User: A serine sits on the strand where a 93-residue minibinder meets its target, an acylphosphatase from the PVC group of bacteria. What surrounds it at the start?

The target sequence is: MSHTERRRVLYYGRVQGVGFRYTAQRLAGRFAVTGFVRNLPAGNVELVAEGVPLEIERFLSAVREQMSDGIQSEQAATSDATGEFRGFEIHR

The starting binder is: SEEEEEIVVTFYLPEDKKPTFEELAQRLKELFANPNADKVYLVVGDKKYPIKKSKKDPKERKKFKKYRKEFKKVLKTKSLKKIKKFIKKLMSN

The two are predicted to dock like this:
């Protein structure tokens, strides 16, 4: 039942200063995911999501649709969920 | 351990506003930059083109190395025409 995973995504492109983090947090409220999103010093964005794989894919698809103008590439890594998150937050 | 971490890199190539050679070169450098990536894709419009399907397959590793070598030659030309032609080659493979 219970198979949950962790997806860590690095987004590259025009992704900071364009409402990315706010959009990701708002969208996360519509899916059964936990985790965080933050800006990285190099100008990319890190997003970590935990949940059932289908919910993660739906969430990430929504993020891509909303932010498609700025995303030039992404690197995604999948691993086991840690269960450490309670909601989905913007981190600094 | 069968549930290995899988690293997937996806590069999006929207063609608005006449890209420069430098813009395409930078983005392709990122596409070829992670030798540990298990899978590498190029997306153009709605279509997704596999550039590397598996890091575990020797044929896929050799093919990826060949593209990377060709890319280095294209970089030396500094030609927008040639880098666009290289991208089309990636899309037709």
């Amino acid at each position: 039942m219970s198979h949950t995973e962790r997806r860590r995504v690095l987004y590259y492109g025009r992704v900071q200063g364009v409402g990315f983090r706010y959009t990701a947090q708002r969208l996360a409220g519509r899916f059964a995911v936990t985790g965080f999103v933050r800006n990285l010093p190099a100008g990319n964005v890190e997003l970590v999501a935990e949940g059932v794989p289908l919910e993660i894919e739906r969430f990430l698809s929504a993020v891509r649709e909303q932010m498609s103008d700025g995303i030039q590439s992404e690197q995604a890594a999948t691993s086991d969920a840690t269960g450490e998150f309670r909601g989905f937050e913007i981190h600094r | 351990s069968e549930e290995e971490e899988e690293i997937v890199v996806t590069f999006y190539l929207p063609e608005d506003k006449k890209p420069t050679f430098e813009e395409l070169a930078q983005r392709l450098k990122e596409l070829f930059a992670n030798p540990n990536a298990d899978k590498v894709y190029l997306v153009v419009g709605d279509k997704k083109y596999p550039i590397k399907k598996s890091k575990k397959d020797p044929k896929e590793r050799k093919k990826f190395k060949k593209y990377r070598k060709e890319f280095k030659k294209v970089l030396k030309t500094k030609s927008l025409k040639k880098i666009k032609k290289f991208i089309k080659k990636l899309m037709s493979n």

Model: That serine is target S73, and binder F11 rests against it. All the structures and binding outcomes here are computed predictions, not measurements.

The binder's first strand and the loop before it pair with the target strand, with backbone hydrogen bonds from binder E6, V8, T10 and Y12 to target T78, A76, E74 and Q72, respectively. Binder Y12 also lies against target R64, I71, S73 and E74 and hydrogen bonds to E74. Binder I7, V9 and N34 gather around target Q75, and binder R27 touches target Q72.

User: Each step changes the binder and is compared with the best design so far. What does F11->T do in the first strand?

Model: The modelled interaction gets stronger. Threonine keeps phenylalanine's contact with target S73 and adds a hydrogen bond to it. The backbone of binder T10 now bonds to that serine too, and binder E30 settles against it. A smaller side chain may let its neighbours approach more closely. The swap is carried forward.

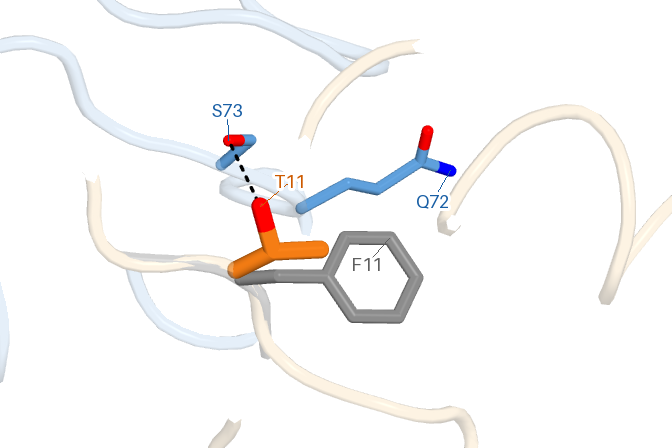
F11->T beside target Q72 and S73, with the old side chain gray, the new one orange and target residues blue. These views use one predicted model apiece and draw its polar contacts as dashes; some don't hold up in repeat predictions, and the text doesn't count them.

User: And E6->N, in the loop before that strand?

Model: It is predicted to boost binding, and it joins T11 in the best design so far. The glutamate has a backbone hydrogen bond to target T78, whereas asparagine only grazes target A76, A77 and T78. Binder E5 also loses contact with target A77. These losses do not explain the gain.

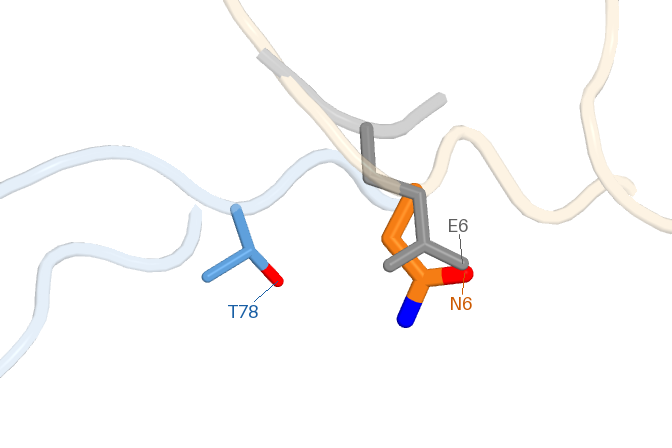
E6->N near target T78.

User: What happens with Y12->I, further along the strand?

Model: The modelled interaction gets far weaker, so tyrosine stays. In the best design so far, it lies against target I71, Q72 and E74, bonding to the Q72 backbone and to E74. With isoleucine the binder cannot be placed reliably, so the new contacts are unknown. A short, branched hydrocarbon probably cannot replace the ring and its hydroxyl.

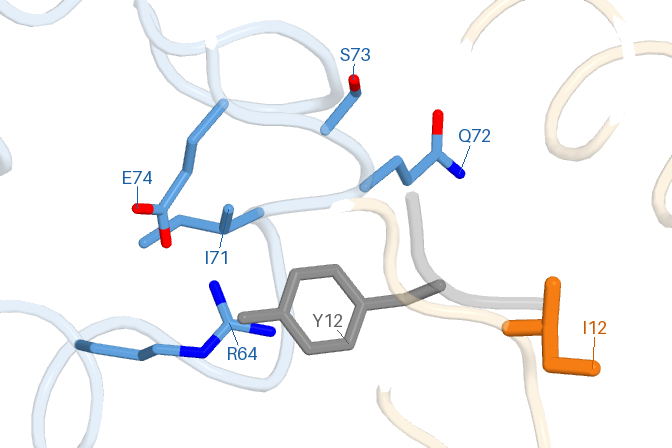
Y12->I with target R64, I71, Q72, S73 and E74.

User: How does V9->Y fare, in the same strand?

Model: This swap is predicted to diminish binding and is dropped. Valine touches target Q75, while tyrosine spreads across target S73, E74 and Q75 and hydrogen bonds to S73. Binder T10 and T11 lose their bonds to that serine as binder E30 gains one. The bulky ring may crowd its neighbours, offsetting the extra surface it covers.

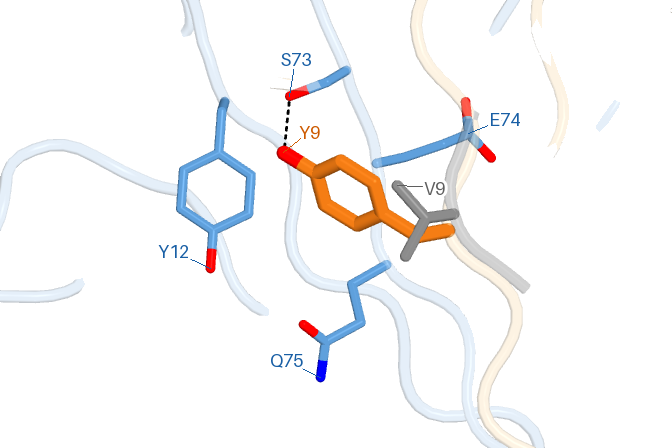
V9->Y with target Y12, S73, E74 and Q75.

User: What about Y12->S?

Model: The modelled interaction weakens, and the swap is left behind. Serine keeps the backbone pairing with target Q72 and adds a hydrogen bond to that backbone. It gives up tyrosine's contacts with target I71, Q72 and E74, including the bond to E74. A hydroxyl so close to the main chain apparently lacks the necessary reach.

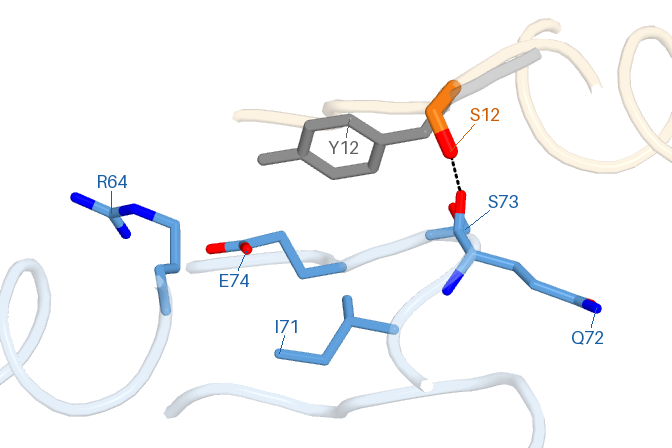
Y12->S among target R64, I71, Q72, S73 and E74.

User: Suppose the step is T10->Y, in the middle of the strand.

Model: Predicted binding falls sharply, so threonine remains. Either residue makes backbone hydrogen bonds to target S73 and E74, and tyrosine adds side-chain contact with E74. Meanwhile, target S73 loses its close fit against binder T11 and meets binder Y12. The large ring may disturb how the paired strands sit together.

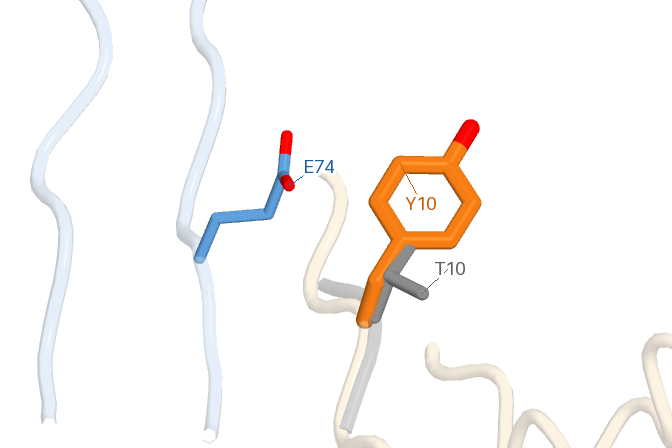
T10->Y next to target E74.

User: How does Y12->H compare?

Model: It is predicted to diminish binding greatly and is not kept. Histidine still pairs with and touches target Q72, but tyrosine's contacts with target I71 and E74 disappear. A smaller, more polar ring seems unable to span this patch, although the contacts do not show why it fares worse than serine.

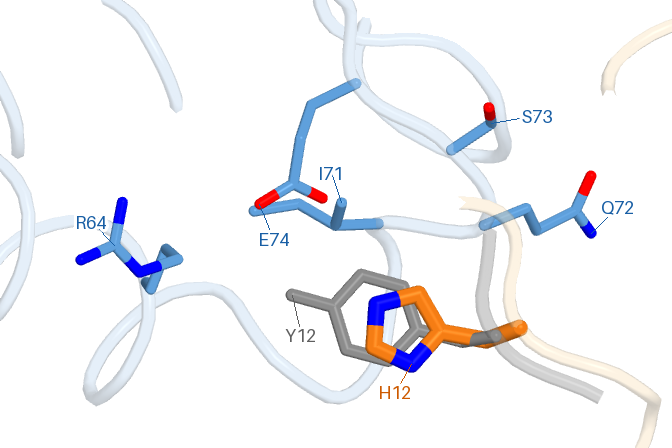
Y12->H with target R64, I71, Q72, S73 and E74.

User: And T10->I?

Model: The modelled interaction gets weaker, and threonine again stays. Isoleucine preserves the backbone bonds to target S73 and E74 and adds contact with E74. Both side chains are beta-branched, a shape that suits strands, so the difference may be that a small polar group sits more comfortably beside the charged glutamate.

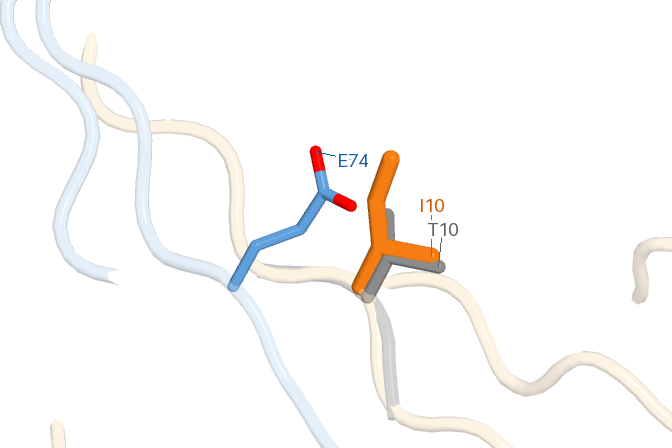
T10->I beside target E74.

User: What does E5->D do in the opening loop?

Model: Predicted binding is about the same, and the best design so far is unchanged. Aspartate makes the same backbone hydrogen bond to target T78 that glutamate makes in this design. Shortening the side chain preserves both its charge and that main-chain link, which may be why little changes.

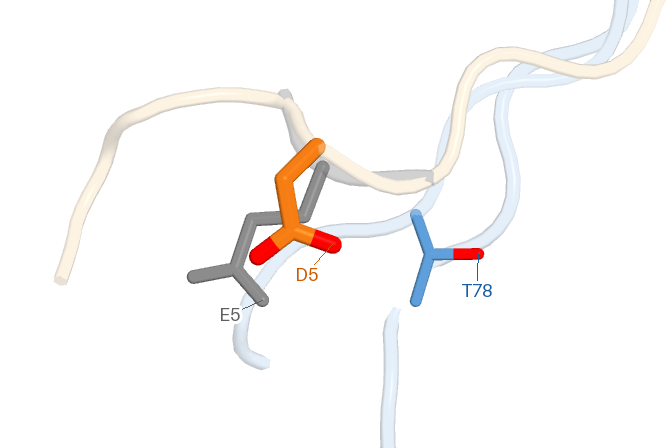
E5->D near target T78.

User: What about K39->P, in the binder's second strand?

Model: The modelled interaction becomes much weaker, so the swap is discarded. Neither residue has a lasting contact with the target, though binder T11 no longer nestles against target S73. Proline lacks a backbone amide hydrogen and fits poorly within strands, so it probably disturbs the fold supporting the interface.

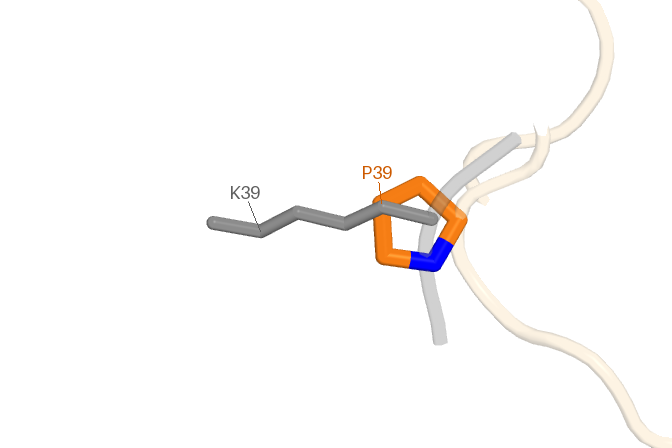
K39->P, with no target residue close enough to draw.

User: Back in the first strand, what comes of T11->V?

Model: The modelled interaction holds roughly steady, and threonine is retained. Valine still touches target S73 but cannot hydrogen bond through its side chain. Binder T10 also loses its bond to that serine, while binder E30 gains one. This suggests that the earlier benefit of replacing phenylalanine owes more to compact size than to the hydroxyl.

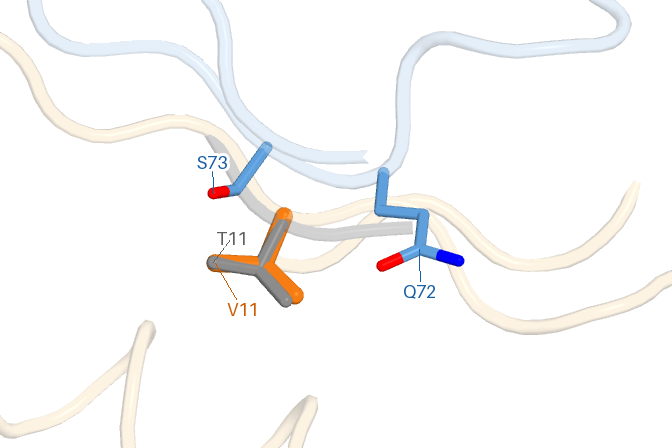
T11->V beside target Q72 and S73.

User: Where does Y12->Q land?

Model: Binding is expected to diminish, so tyrosine keeps its place. Glutamine holds only the backbone pairing with target Q72, losing the ring's contacts with target I71, Q72 and E74 and the hydrogen bond to E74. A flexible polar chain appears to be a poor substitute for a broad, flat surface.

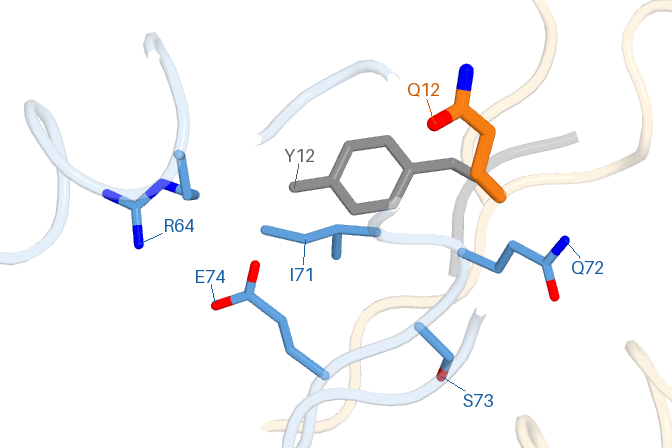
Y12->Q among target R64, I71, Q72, S73 and E74.

User: What happens at the start of the strand with V8->H?

Model: The modelled interaction gets weaker, and valine stays. Both residues make the same backbone hydrogen bond to target A76, so the contacts offer no explanation. One possibility is that valine's strong preference for strands helps hold this segment in shape for pairing.

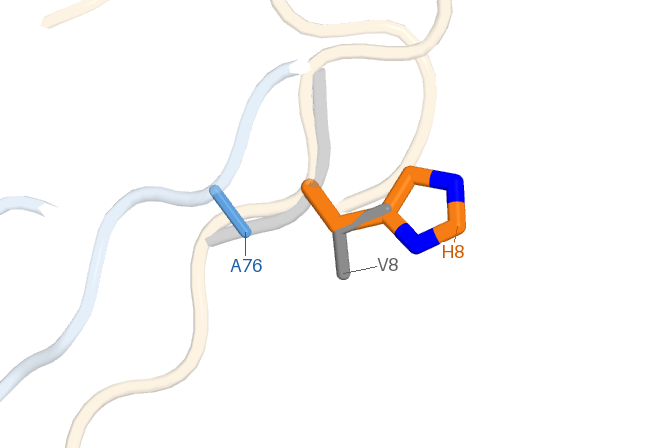
V8->H next to target A76.

User: And V8->Y?

Model: Here predicted binding drops steeply, and the swap is set aside. The backbone bond to target A76 again survives, with no new contact gained. Tyrosine is itself comfortable in strands, so strand preference cannot be the whole story. Bulk may matter, since the larger of the two rings costs more.

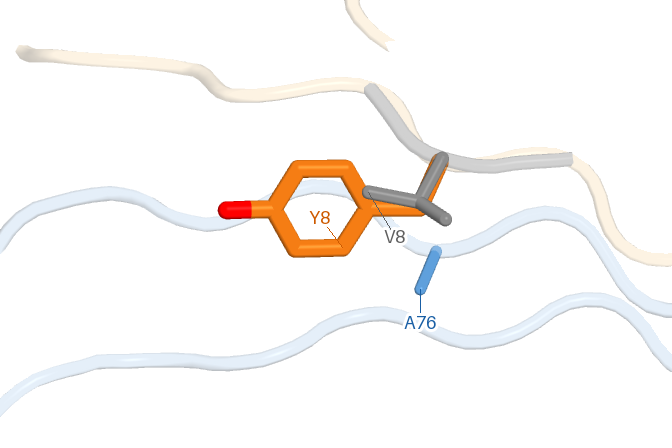
V8->Y next to target A76.

User: What is the result of V9->N?

Model: There is little change in predicted binding, so valine remains. Where valine rests on target Q75, asparagine only brushes target E74 and Q75. Binder T10 and T11 lose their hydrogen bonds to target S73, while binder E30 gains one and binder Y12 gains contact there. The same bonds vanish with V9->Y, which points to bulk as the likelier problem in that step.

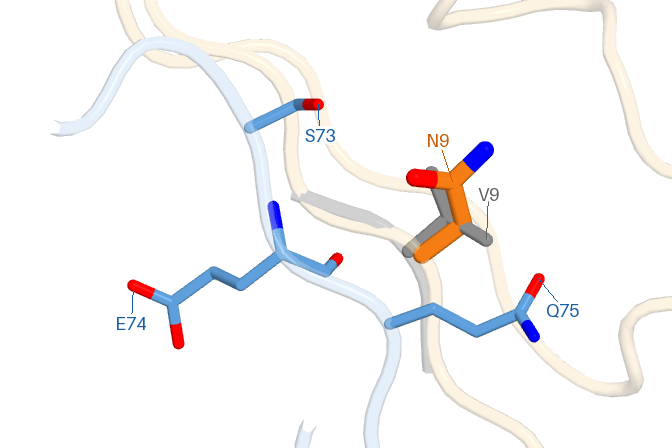
V9->N with target S73, E74 and Q75.

User: How about I7->N, just before the strand?

Model: That swap is predicted to diminish binding and is not carried forward. Isoleucine leans on target Q75, whereas asparagine leaves it and only skims target A76 and A77. A hydrophobic side chain plausibly covers the carbon portion of the glutamine better than a short amide does.

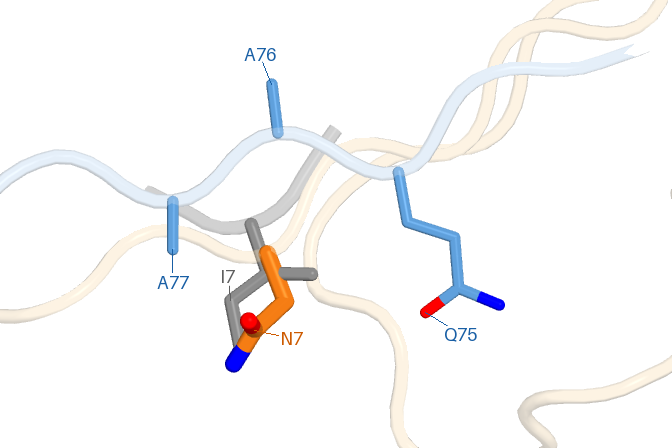
I7->N with target Q75, A76 and A77.

User: What does E5->R do in the loop?

Model: The modelled interaction strengthens, and arginine enters the best design so far. It keeps the backbone bond to target T78, lies along target T78 and S79, and forms a salt bridge with target D80. A long, positive side chain probably suits this acidic spot in a way that neither glutamate nor aspartate can.

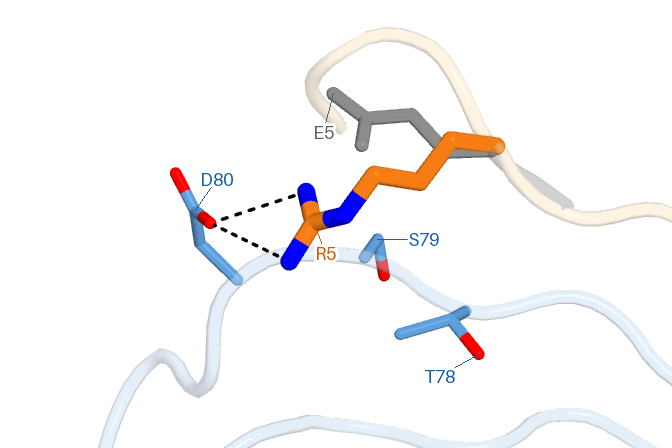
E5->R with target T78, S79 and D80.

User: And E30->H, in the binder's first helix?

Model: It is predicted to boost binding and is kept. Histidine maintains glutamate's contact with target S73 and also reaches the target's own Y12, a strand residue distinct from binder Y12. Contact between the histidine ring and that tyrosine may extend the interface beyond the paired strands.

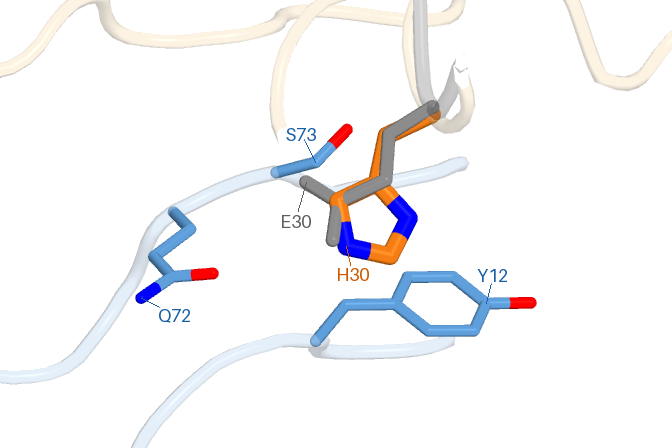
E30->H with target Y12, Q72 and S73.

User: Which design comes out best overall?

Model: The one with E5->R + E6->N + F11->T + E30->H. Its modelled interaction is far stronger than the starting design's, and its interface is predicted with confidence. In this complex, binder E4 also forms a salt bridge with target R8 and touches target A77.

Its sequence is: SEEERNIVVTTYLPEDKKPTFEELAQRLKHLFANPNADKVYLVVGDKKYPIKKSKKDPKERKKFKKYRKEFKKVLKTKSLKKIKKFIKKLMSN

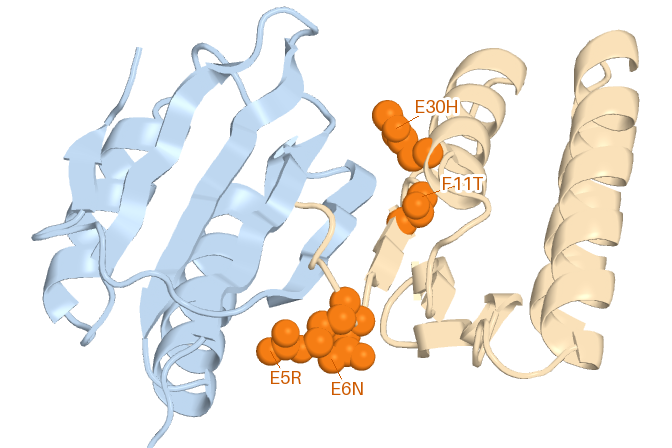
The whole final complex, with the target pale blue, the binder pale orange and side chains that differ from the start as orange spheres.

User: So what does this target want from a binder?

Model: The predictions favor backbone pairing along target Q72 to T78, carried by binder positions 5, 8, 10 and 12. They prefer tyrosine at 12, spanning target I71, Q72 and E74, over every replacement tried. The rest of the strand does best with compact side chains: valine at 8, valine or asparagine at 9, threonine at 10, and threonine or valine at 11, beside target S73.

Around the strand, they favor hydrophobic isoleucine at 7 against target Q75, positive arginine at 5 toward target D80, and a histidine ring at 30 against target Y12. Asparagine is preferred over glutamate at 6, for unclear reasons.

The predictions argue against bulky rings at binder positions 8 through 11, isoleucine at 10, asparagine at 7 and proline at 39 in the supporting strand. Within the paired strand, a compact fit appears to matter more than touching extra target surface.